The surface this binder covers is made mostly of loops, bordered by short stretches of helix. It presents a tryptophan flanked by arginines, several hydrophobic side chains and a scattering of lysines and acidic residues. It belongs to a nucleoside 2-deoxyribosyltransferase from the Patescibacteria group.

Target sequence: MKYQYCIVSRWRNRKQVEELTQQIRKKNKTVYSFIEGDGANYALKDSEQKYEPEEFMKKYESIPDWKNDPRVSEIFKIDMDALKNSENVILLLPAGKSAHIEAGAAYGLGKKCIVIGEQKETESLYLIFDEFYTTSDDFIQSLN

Starting design, an 84-residue minibinder: GKRPFNEEENKIARETLLALMEAYAEALEGGDEEGAEAAKQAILDLLRLAKAHKGKIFTRSFAYFLQDMAEDDPDFYDQIAGIL

Every structure and outcome here reflects how a prediction model sees the interface, and none is a lab measurement. Each step alters the working design, meaning the best variant so far. Residues belong to the binder unless identified as the target's.

Step 1. E22 in helix 1 rests against target W11. D68 in helix 3 forms a salt bridge with target R10 and hydrogen bonds to the backbone of target W11 and R12. What is the net effect of E22Q/D68N on predicted binding?

Result: A large net loss. The model cannot place the binder reliably. Both acids become neutral amides, which probably suit this arginine-rich patch poorly, though neither substitution can be blamed alone.

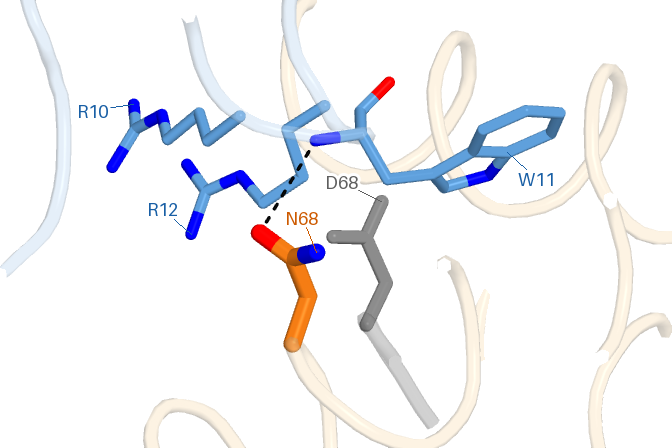
D68N beside target R10, W11 and R12, with the old side chain gray, the new one orange and target residues blue. These views use one predicted model apiece and draw its polar contacts as dashes; only those that persist from model to model count as bonds in the text.

Step 2. In helix 3, R60 hydrogen bonds to target Y32 and touches target G39, A40, L44 and I78, while D72 pairs with target R10 and R12. Is R60Y/D72K predicted to enhance affinity, reduce it or be neutral?

Result: Strongly affinity-reducing in the model. No dependable complex emerges. Lysine may repel the target arginines and tyrosine may fit poorly, but their effects cannot be separated.

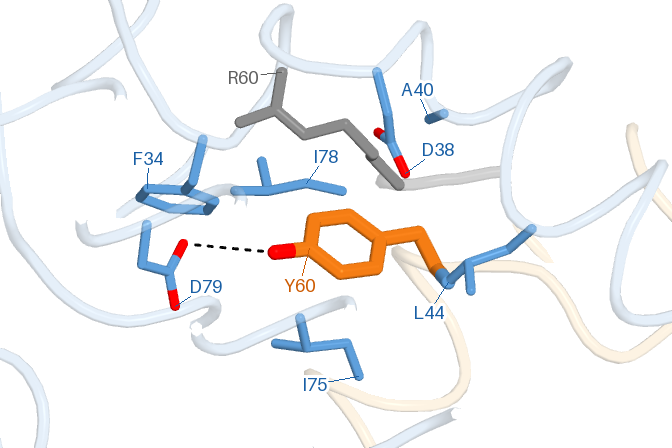
R60Y among target F34, A40, L44, I75 and I78.

Step 3. S61 in helix 3 hydrogen bonds to the backbone of target A40. Is S61Q expected to bind worse than the working design?

Result: No, it ranks better and is carried forward. Q61 trades that contact for a hydrogen bond to target W11, which its longer side chain presumably helps it reach.

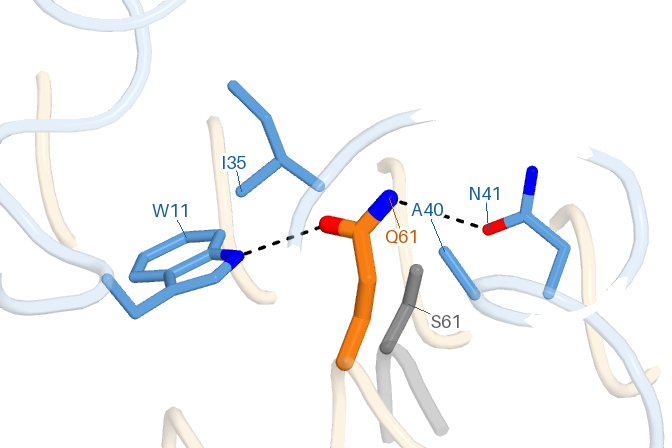
S61Q near target W11, I35, A40 and N41.

Step 4. F65 in helix 3 lies against target W11. What does F65Y do to predicted binding overall?

Result: A large net loss, leaving the binder's placement uncertain. Tyrosine adds only a hydroxyl, so the site may be too tight for it or offer it no polar partner.

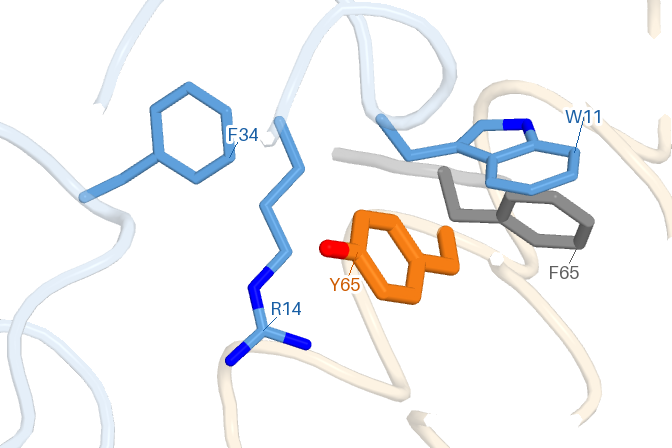
F65Y with target W11, R14 and F34.

Step 5. Q67 in helix 3 hydrogen bonds to target S98. Does the model class Q67H as affinity-enhancing, affinity-reducing or neutral?

Result: Affinity-reducing, as predicted here. Histidine keeps the bond and presses against target S98, but E26 loses its salt bridge to target K15 and Y64 parts from target I75. Those losses may outweigh the local gain.

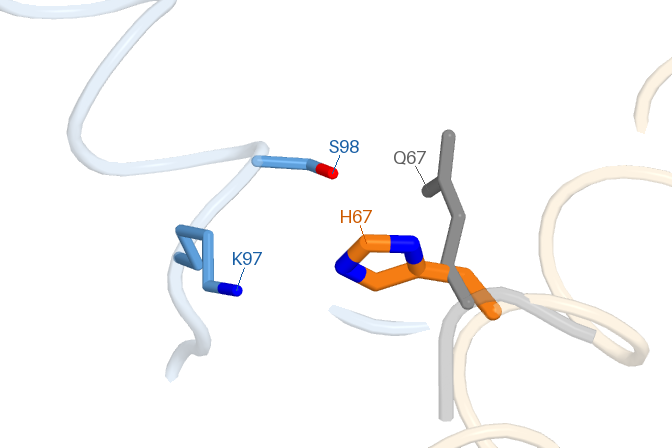
Q67H next to target K97 and S98.

Step 6. M21 in helix 1 contacts target W11. Is M21K predicted to bind worse than the working design?

Result: Yes, far worse. The model finds no convincing arrangement. Lysine is flexible like methionine, but its charged tip is probably costly to bury beside the ring.

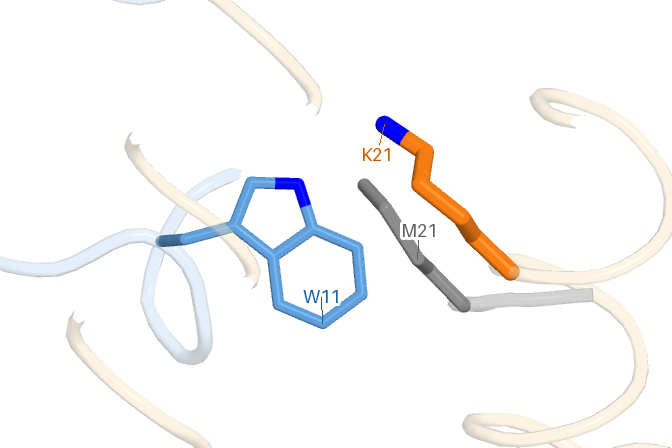
M21K beside target W11.

Step 7. F65I replaces the helix 3 phenylalanine that meets target W11 with a branched aliphatic residue. What is the net effect on modelled binding?

Result: A large net loss, with no reliable docking. Together with F65Y, this suggests that the position needs a side chain that is both flat and nonpolar.

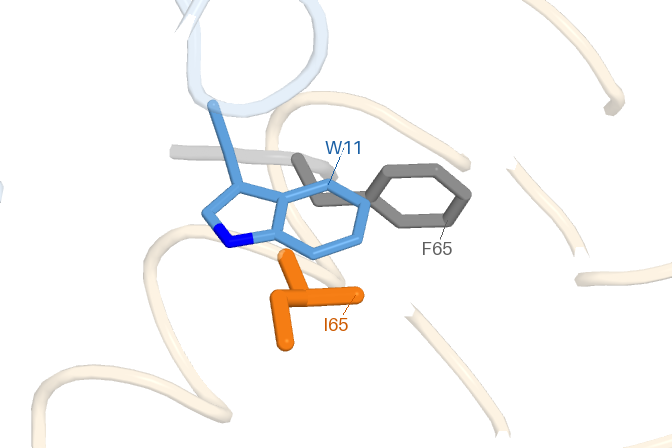
F65I next to target W11.

Step 8. D72 in helix 3 forms salt bridges with target R10 and R12. Should D72Q raise, lower or preserve computed affinity?

Result: It lowers it sharply. Q72 hydrogen bonds to target R12, but the salt bridges vanish and the binder shifts, giving up contacts elsewhere with target W11, K15 and I75. A neutral amide seems a poor stand-in for the negative charge.

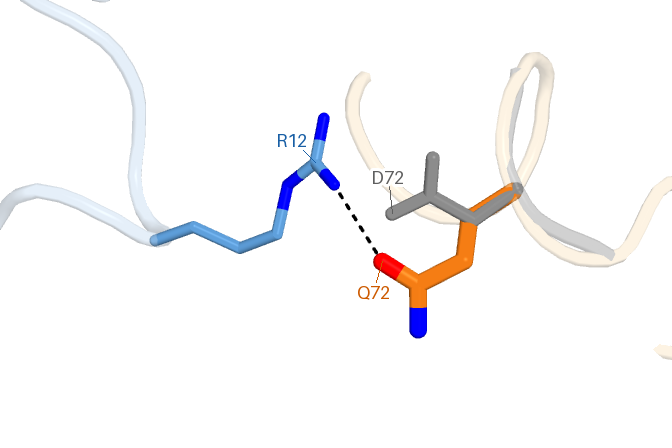
D72Q near target R12, with the old binder superimposed on the new pose.

Step 9. K54 sits in a loop and has no consistent contact with the target. Is K54Y expected to bind worse than the working design?

Result: Yes, far worse. The predicted complex becomes unreliable, and the contacts do not explain why.

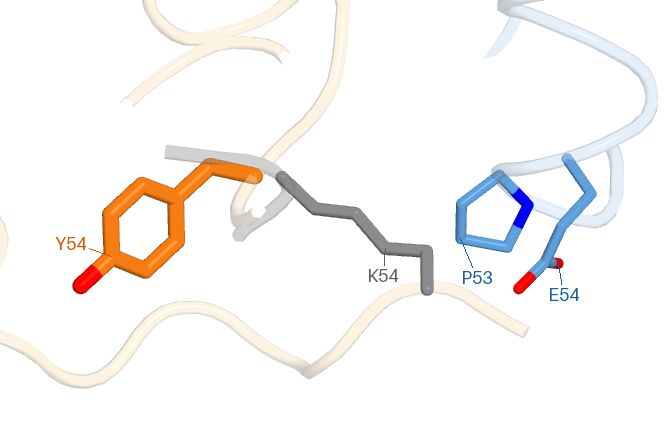
K54Y near target P53 and E54, with the variant superimposed on the earlier design's pose.

Step 10. The loop residue F58 leans on target L44 and R71. What net change in predicted binding follows from F58L?

Result: Essentially none, so F58 stays. Leucine touches the same residues, and its backbone hydrogen bonds to that of target L44. Hydrophobic bulk appears sufficient here, without a ring.

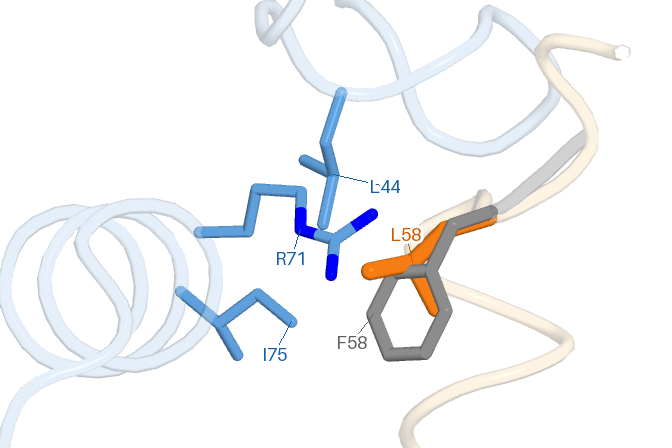
F58L among target L44, R71 and I75.

Step 11. Q61 in helix 3 hydrogen bonds to target W11. In the model, is Q61N affinity-enhancing, affinity-reducing or neutral?

Result: Predicted affinity is reduced. N61 loses that bond and contacts target A40, much as serine does, while A25 loses touch with target W11. One methylene shorter, the amide probably cannot reach the tryptophan.

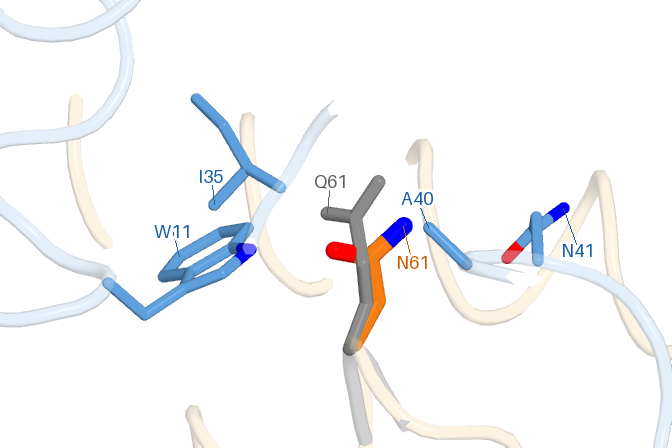
Q61N with target W11, I35, A40 and N41.

Step 12. D68 in helix 3 pairs with target R10 and hydrogen bonds to the backbone of target R12. Does D68R have worse predicted binding than the working design?

Result: Yes, far worse. No trustworthy binding geometry remains. Arginine likely brings repulsion and crowding, and its side chain cannot accept a hydrogen bond from the backbone as aspartate can.

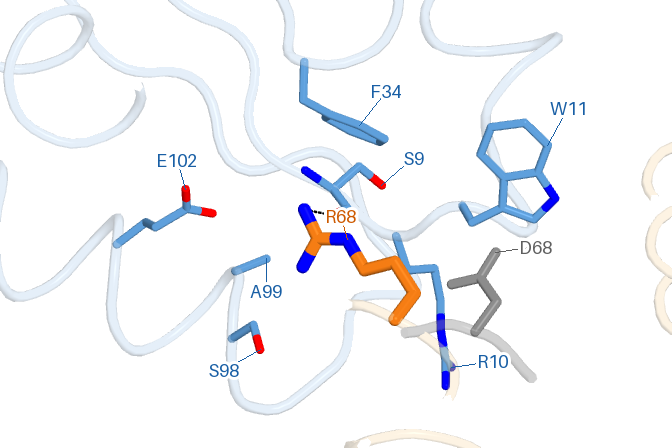
D68R surrounded by target R10, W11, F34, S98 and E102.

Step 13. Y64 in helix 3 nestles among target W11, F34 and I75 and hydrogen bonds to target D79. What is the net effect of Y64H on computed binding?

Result: A large net loss. The model cannot settle on a placement. The smaller histidine probably cannot both fill the hydrophobic space and reach the aspartate.

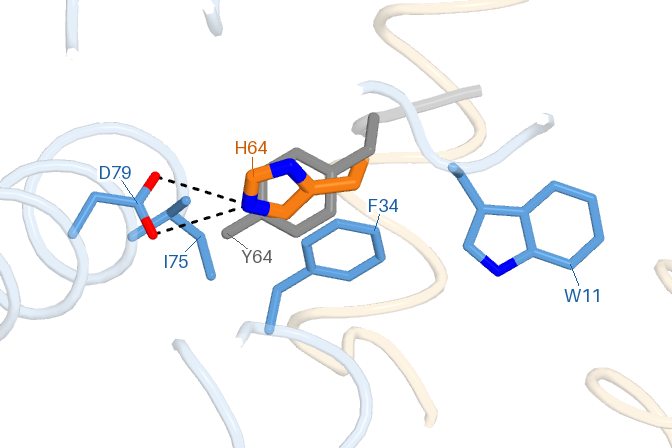
Y64H among target W11, F34, I75 and D79.

Step 14. E71 in helix 3 hydrogen bonds to the backbone of target K97. Is E71K expected to enhance affinity, reduce it or leave it alone?

Result: A steep predicted reduction, with no well-defined complex. Lysine cannot accept that bond, and it may be repelled by nearby target R10 and K97.

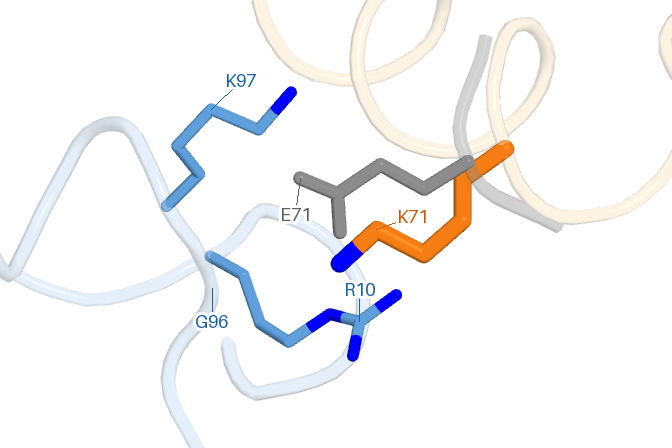
E71K near target R10, G96 and K97.

Step 15. In helix 3, R60 hydrogen bonds to target Y32 and touches target G39 and I78, while Q61 bonds to target W11. Is R60W/Q61H predicted to bind worse than the working design?

Result: Yes, worse. H61 keeps the bond to target W11, and W60 bonds to the backbone of target G39 instead of target Y32. The binder shifts, and F58 leaves target L44 and R71 for target M57. The bulk of W60 may drive this, but neither substitution is tested alone.

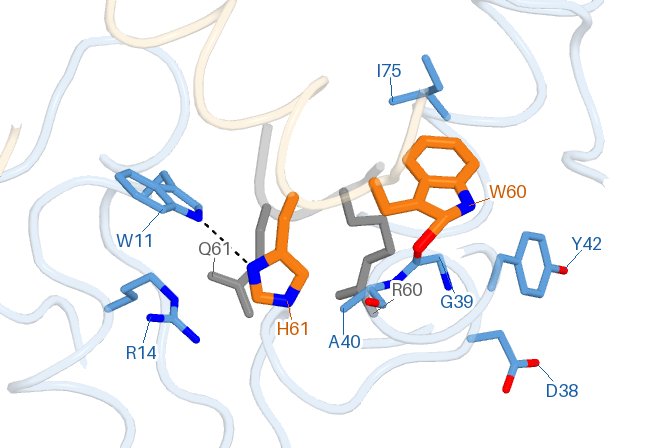
R60W/Q61H with target W11, G39, A40 and I75.

Step 16. The loop residue K56 makes no lasting contact with the target. What does K56E do to modelled binding overall?

Result: A net gain, and it joins S61Q in the working design. E56 forms a salt bridge with target K45, and E71 now rests against target K97. Reversing the charge plausibly turns an unfavorable neighbor into a partner.

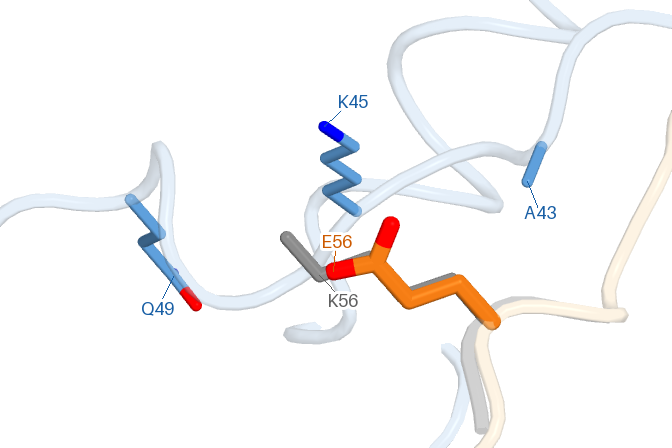
K56E beside target A43, K45 and Q49.

Step 17. In helix 1, E26 forms a salt bridge with target K15, while E29 only grazes target R12. Does the model class E26D/E29D as affinity-enhancing, affinity-reducing or neutral?

Result: Predicted affinity is enhanced, and both substitutions are kept. D26 retains its bridge and D29 forms one with target R12, although D72 loses its own to that arginine. L28 gains contact with target R12, and D68 with target W11. The shorter acids may position their charges better, but the credit belongs to the pair.

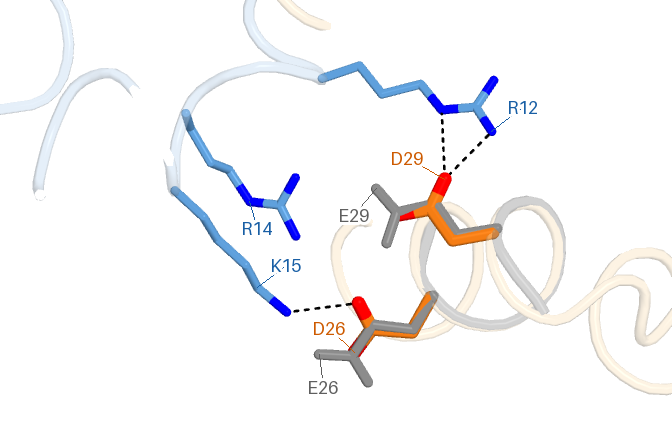
E26D/E29D near target R12, R14 and K15, with the old binder superimposed on the new pose.

The best design overall is S61Q/K56E/E26D/E29D, which ranks far above the start and has a confidently predicted interface.

Final sequence: GKRPFNEEENKIARETLLALMEAYADALDGGDEEGAEAAKQAILDLLRLAKAHKGEIFTRQFAYFLQDMAEDDPDFYDQIAGIL

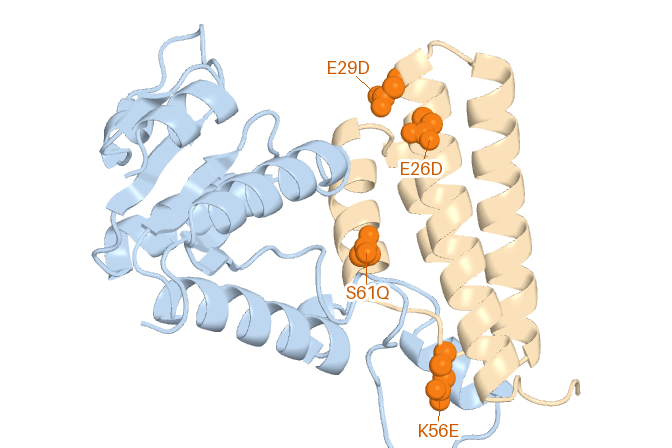
The whole final complex, with the target pale blue, the binder pale orange and side chains that differ from the start as orange spheres.

So what does this target want? The predictions favor a close-fitting, largely nonpolar wrap around target W11, with methionine at 21, phenylalanine at 65 and a tyrosine at 64 that also reaches target D79. At 61, they prefer a polar side chain long enough to hydrogen bond to the tryptophan, with glutamine ahead of serine and asparagine.

Around that core, they favor acids: D68 and D72 facing target R10, E71 at the backbone of target K97, E56 opposite target K45, and D26 and D29 together facing target K15 and R12. Position 58 accepts phenylalanine or leucine. Arginine is the safer choice at 60, though its replacements are tested only alongside other substitutions.

The predictions argue against positive charge at 21, 68 or 71, removing the charge at 72, histidine at 64 or 67, tyrosine at 54, and even the modest change to tyrosine or isoleucine at 65.